User: This site on ExsC, the transcriptional anti-antiactivator of Pseudomonas aeruginosa, is mostly helical and mixes aromatic and aliphatic side chains with charged ones. How can a nanobody cover the greasy parts without leaving polar groups buried and unpaired?

Target: MDLTSKVNRLLAEFAGRIGLPSLSLDEEGMASLLFDEQVGVTLLLLAERERLLLEADVAGIDVLGEGIFRQLASFNRHWHRFDLHFGFDELTGKVQLYAQILAAQLTLECFEATLANLLDHAEFWQRLLPCDSDREAVAAVGMRV

Starting nanobody: QVQLQESGGGLVQPGGSLRLSCAASGFTVDDYMMSWVRQAPGEGREWVSTIYPFGGYTYYADSVKGRFTIARDNVKNTLYLLMDSLKSDDTAVYYCARLSYFRKRGAYWGQGTQVTVSS

Here is the predicted structure of the unmutated complex.
């Protein structure tokens, strides 16, 4: 079974557990979810790297300003404690939290635990950082959960 | 089983200080994000402070920054909130919380402890 098919089977099982009718990767290897109308998460299969990337939106940089980068870098020094790290997407101007799962370790239990950890941290940082209207725009994107 | 029990609340005059405690059982406090949340009469819950696991960073709401300190004692498995320069607006029931999105939709909460700043 190829990796895309393995991931889609896992996502279908996950969807059933959380009450979604379906969940699968699109033709670009991506899926988007919106948790509690607040936390947008993008799944991206990096097939050649044999891993699933999970990306959670936290805040727009235009609200935060560049001073935030020192705080993010300080958090990232300890990425191994949380299995998470921050990044900045220059094209969208968004600060995001990232997690990844190696294909060899990809099970429903691992996926759910990784996603839960990511959501807990993303929600916390969204609350800590200034809220703006971009959260409402993020809520209009992706499959709602 | 996870349990959180707050204590240390009371009546205090404006400008006074209190230390709240949250005794935890069923898990190790240092392994989780732990938070203090408060609720004033007739209002929703307001986040106050969070401490990250593994000797991690501390974070505060703007309304309490510089006046409140969150800490934990891993030997006693206890979370603390040290409150200085208390104001009447700090009057609320204070809750200790361990947040977890998927394990229990919402958080584990204690019973709360009342803080009243006389005014």

Reply: It has to match both shape and chemistry, and the starting nanobody has no reliably predicted pose. All structures and binding outcomes here are computed, not measured. Numbering is sequential along each chain, with no antibody scheme.

User: Trial 1 puts Y52G and P53W into the nanobody's CDR2. What happens?

Reply: Neither original residue has contacts that can be trusted. The mutant is expected to be a weaker binder, so the start remains the working design. With still no dependable pose, contacts cannot say why.

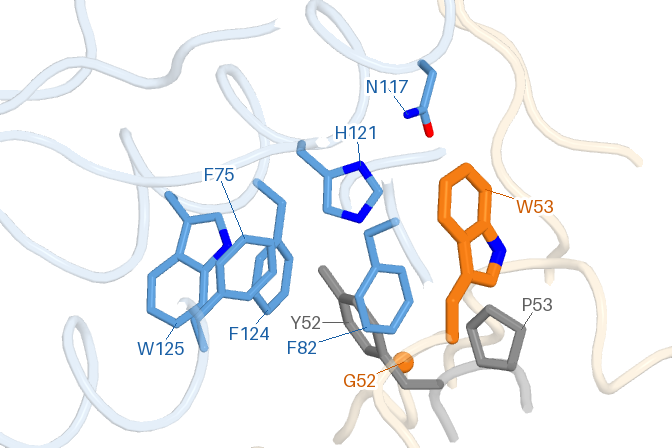
Y52G and P53W near ExsC's F75, F82, H121, F124 and W125, with old side chains gray, new ones orange and target residues blue. Throughout, dashed lines are the polar contacts of just the one model drawn; the discussion ignores those that don't recur across predictions.

User: What about T50S, also in CDR2?

Reply: T50 has no assignable partners either. Removing its methyl group probably gives a weaker predicted binder, and the mutation is dropped. The pose stays uncertain, as does the cause.

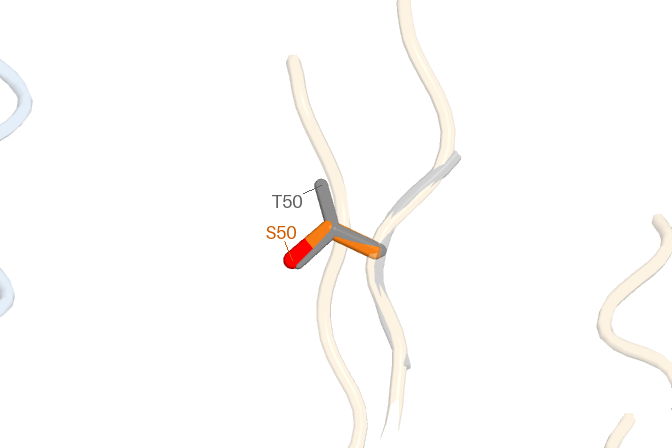
T50S, with the old binder laid onto the new pose and no target residue close enough to draw.

User: And M33F in CDR1?

Reply: What M33 touches is likewise unknown. This variant is expected to be a stronger binder and becomes the working design. A credible pose appears, with F33 against ExsC's D120, H121 and F124. A rigid, flat ring plausibly fits this helix face better than flexible methionine.

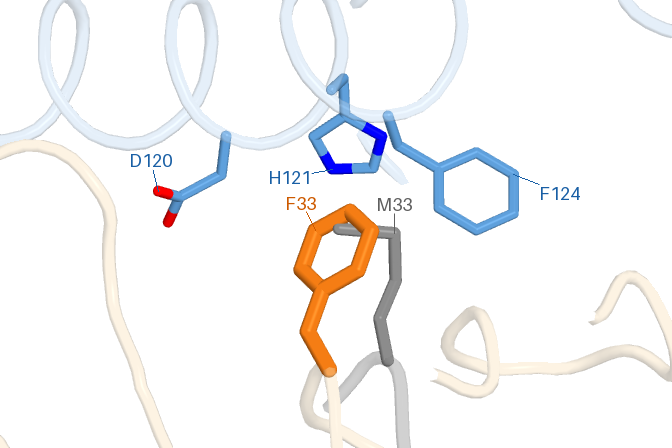
M33F beside ExsC's D120, H121 and F124.

User: Trial 4 combines F54I and L99D. How does it fare?

Reply: F54 rests on the target's R81 and F82, and its backbone hydrogen-bonds to that arginine. L99, in CDR3, has no consistent target partner. The prediction is a weaker binder, so neither mutation is kept. The pose becomes unreliable, perhaps through loss of the ring, perhaps because the new charge disturbs CDR3.

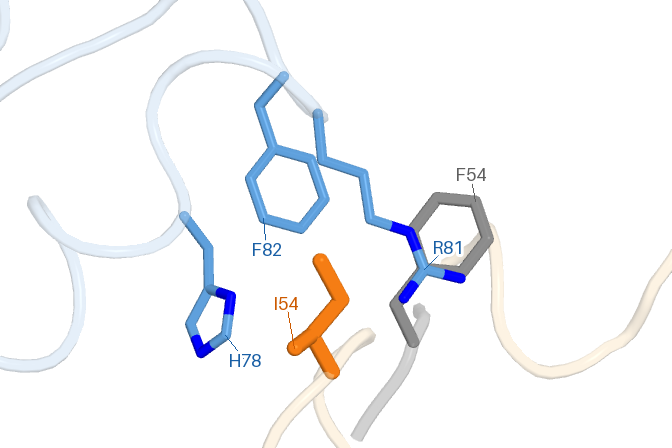
F54I near ExsC's H78, R81 and F82.

User: What does Y101F do?

Reply: Y101, in CDR3, lies against ExsC's F35, D36, V39, L119 and E123. It hydrogen-bonds to the target's D36 and F35 backbone, and through its own backbone to D120. Phenylalanine is expected to make a weaker binder, so tyrosine stays. No firm pose survives the removal of just the hydroxyl, suggesting that its polar bonds help anchor the loop.

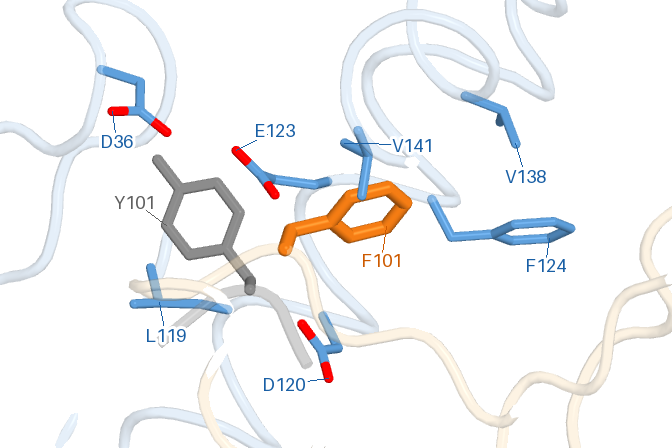
Y101F among ExsC's D36, L119, D120, E123 and F124.

User: Trial 6 is Y59L, in CDR2. What follows?

Reply: Y59 contacts the target's R127 and L128 and hydrogen-bonds to the arginine's backbone. The mutant is expected to be a far stronger binder, and Y59L joins M33F in the working design. The pose shifts, and L59 reaches ExsC's F124 as well as R127 and L128. The smaller side chain may let the surfaces settle together, outweighing the lost hydrogen bond.

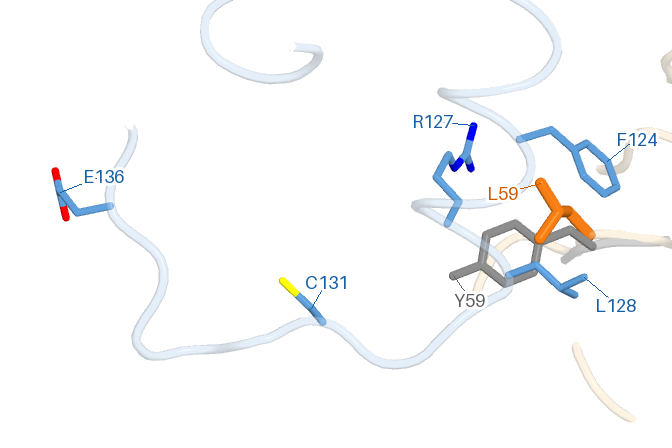
Y59L beside ExsC's F124, R127 and L128.

User: How about P53L with Y101K?

Reply: P53 touches the target's F82, while Y101 now bonds to its D36 and D120 and leans on E123. Predicted binding is about the same, and the working design stands. In a shifted pose, L53 meets ExsC's F82 and H121, and K101 forms salt bridges with its D36 and E123, keeping the backbone bond to D120. The binder's D30 and D31 gain salt bridges to the target's R81, but binder residues Y52, F54 and F102 each lose some packing. Gains and losses may cancel, with lysine supplying polar contacts that phenylalanine could not.

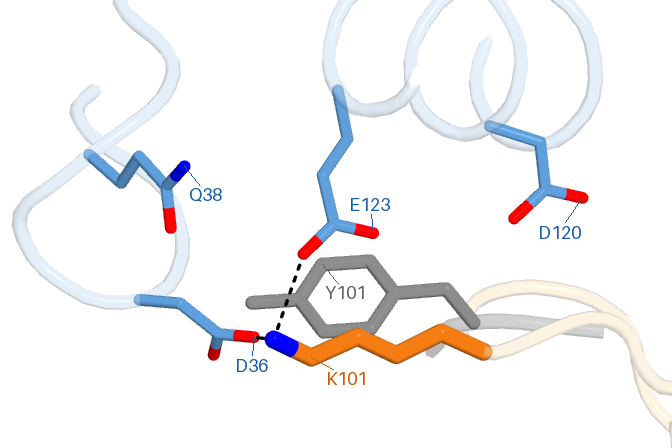
Y101K with ExsC's D36, Q38, D120 and E123.

User: What comes of F33I plus S100N?

Reply: F33 sits on the target's D120, H121 and F124, and S100 hydrogen-bonds to that same aspartate. A far weaker binder is expected, and both mutations are discarded. The nanobody can no longer be placed with confidence. Branched isoleucine may fit poorly where a ring lay, or asparagine may misplace the hydrogen bond; this trial cannot separate them.

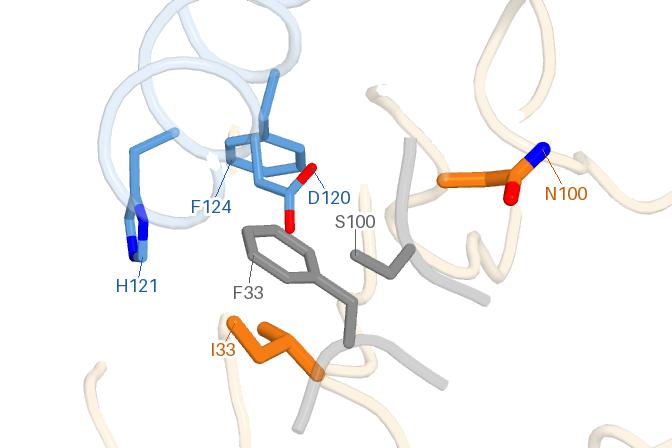
F33I and S100N near ExsC's D120, H121 and F124.

User: Trial 9 pairs Y52G with K104G. What is the result?

Reply: Y52 nestles among ExsC's F75, F82, H121, F124 and W125, hydrogen-bonding to the histidine and tryptophan. K104 has no lasting target contact. This pair is expected to yield a weaker binder and is not carried forward. G52 only grazes the target's F124, and G104 finds no steady partner. The pose moves, with CDR2 picking up ExsC's V138, R144 and V145 while CDR3 loses contacts with its F35, D36 and L119. Emptying the aromatic cluster seems the likelier cause, though a glycine in CDR3 could contribute.

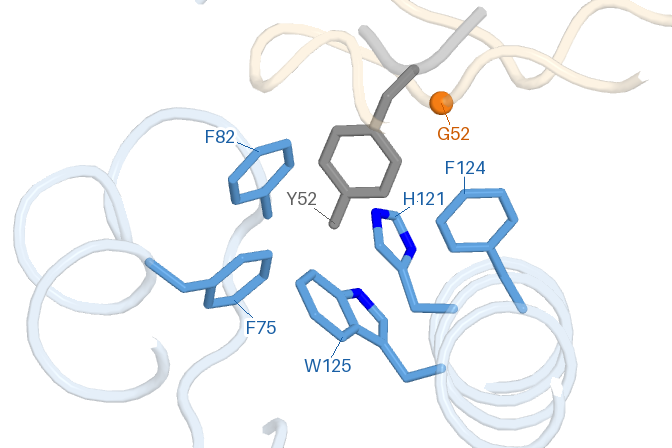
Y52G amid ExsC's F75, F82, H121, F124 and W125.

User: And F33H together with F102Y?

Reply: F33 covers the target's D120, H121 and F124, and F102 touches its I18, F35, L119 and V145. The result is expected to be a slightly stronger binder, so both enter the working design. H33 keeps the same neighbours. Y102 lies along ExsC's E112, A116 and L119, hydrogen-bonding to E112 and, through its backbone, to D120. Elsewhere, the binder's D30, F54 and Y101 gain contacts with the target's R81, H78 and F35 backbone, respectively. Polar rings may suit this acidic stretch, but neither mutation can take the credit alone.

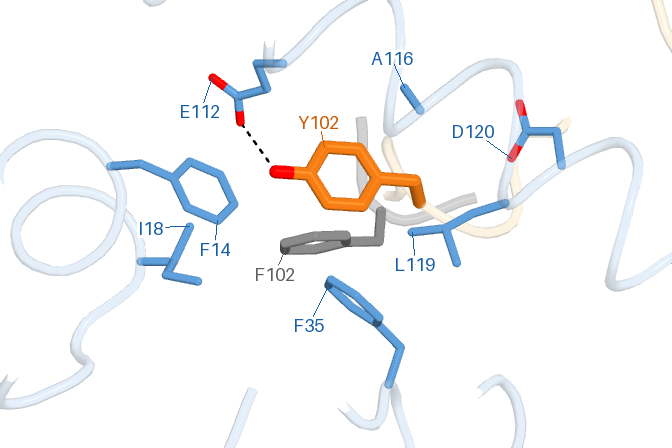
F102Y with ExsC's I18, F35, E112, A116, L119 and D120.

User: Does L59I change anything?

Reply: L59 fits against the target's F124, R127 and L128. Isoleucine probably makes a weaker binder in the prediction, so leucine is retained. I59 touches the same residues, leaving the contacts with no explanation to offer.

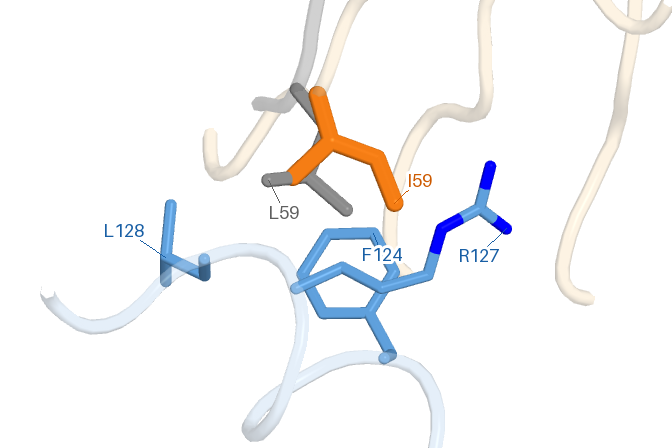
L59I beside ExsC's F124, R127 and L128.

User: Trial 12 introduces P53Y and L59E. Where does that lead?

Reply: P53 rests on ExsC's F82, and L59 on its F124, R127 and L128. The expectation is a far weaker binder, leaving the working design unchanged. No trustworthy pose remains. Glutamate may be costly to bury on that largely greasy patch, or tyrosine may crowd or reshape CDR2.

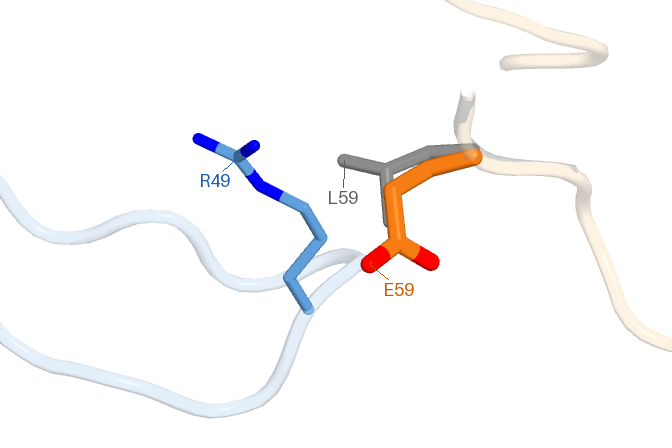
L59E near ExsC's R49, with the old binder laid onto the new pose.

User: What of H33A with Y102F?

Reply: H33 contacts the target's D120, H121 and F124, while Y102 bonds to its E112 and D120 and covers A116 and L119. This variant is expected to be a far weaker binder and is set aside. Its pose is uncertain. It differs from the well-placed trial 6 design only at binder position 33, which points to the missing ring there as the main cause.

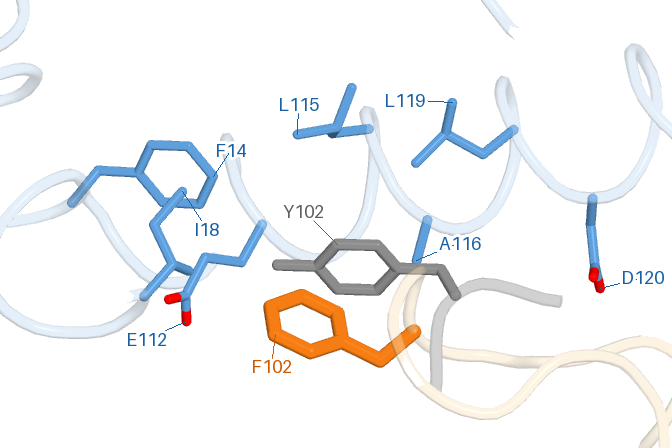
Y102F among ExsC's I18, E112, A116, L119 and D120.

User: And Y52W?

Reply: Y52 is surrounded by ExsC's F75, H121, F124 and W125, with hydrogen bonds to H121 and W125. Tryptophan is expected to give a far weaker binder, so tyrosine is kept. There is no reliable pose to inspect, but the larger ring may not fit and probably cannot reproduce the hydroxyl's bonds.

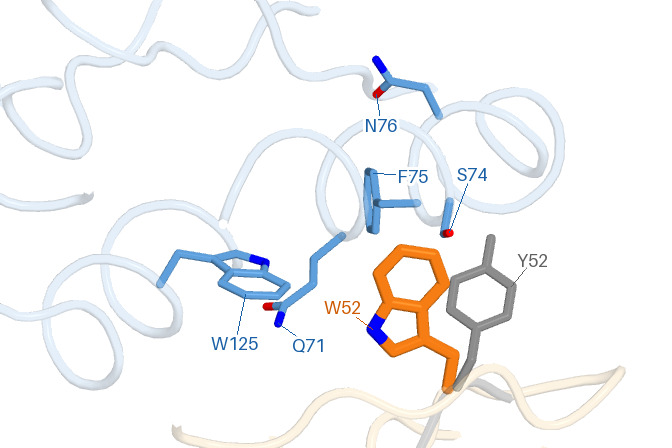
Y52W near ExsC's Q71, S74, F75, N76 and W125, with the old binder laid onto the new pose.

User: Which design comes out best overall?

Reply: The trial 10 design, carrying M33H, Y59L and F102Y relative to the start. It has a confidently predicted interface and is expected to be a far stronger binder than the starting nanobody.

Its sequence: QVQLQESGGGLVQPGGSLRLSCAASGFTVDDYHMSWVRQAPGEGREWVSTIYPFGGYTLYADSVKGRFTIARDNVKNTLYLLMDSLKSDDTAVYYCARLSYYRKRGAYWGQGTQVTVSS

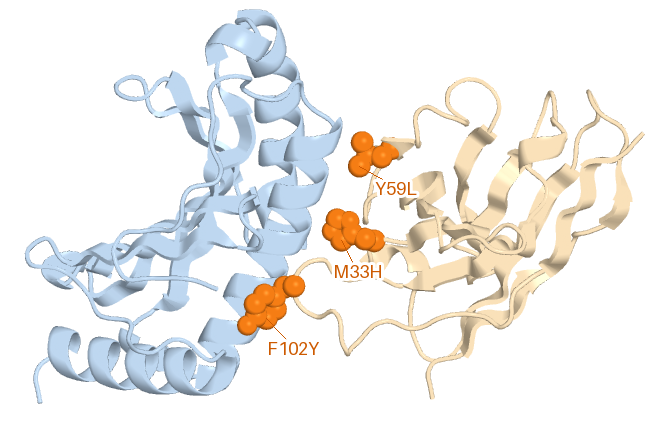
The whole final complex, with ExsC pale blue, the nanobody pale orange and side chains that differ from the start as orange spheres.

User: So what does this target want from a binder?

Reply: The predictions favor covering ExsC's helical surface from E112 to L128 and the aromatics beside it. On the binder, that means a flat ring, histidine or phenylalanine, at 33, tyrosine at 52 for both packing and hydrogen bonds, and leucine at 59. Position 101 appears to need a polar tip that reaches the target's D36. In the best model, the binder's S100 and Y102 pair with ExsC's D120 and E112, its D30 and D31 with the target's R81, and its P53 and F54 cover the target's F82.

The predictions disfavor tryptophan at binder position 52, phenylalanine at 101 and losing the ring at 33. Glycine at 52, isoleucine at 54 and acidic residues at 59 or 99 also look unpromising, although that evidence comes only from paired mutations.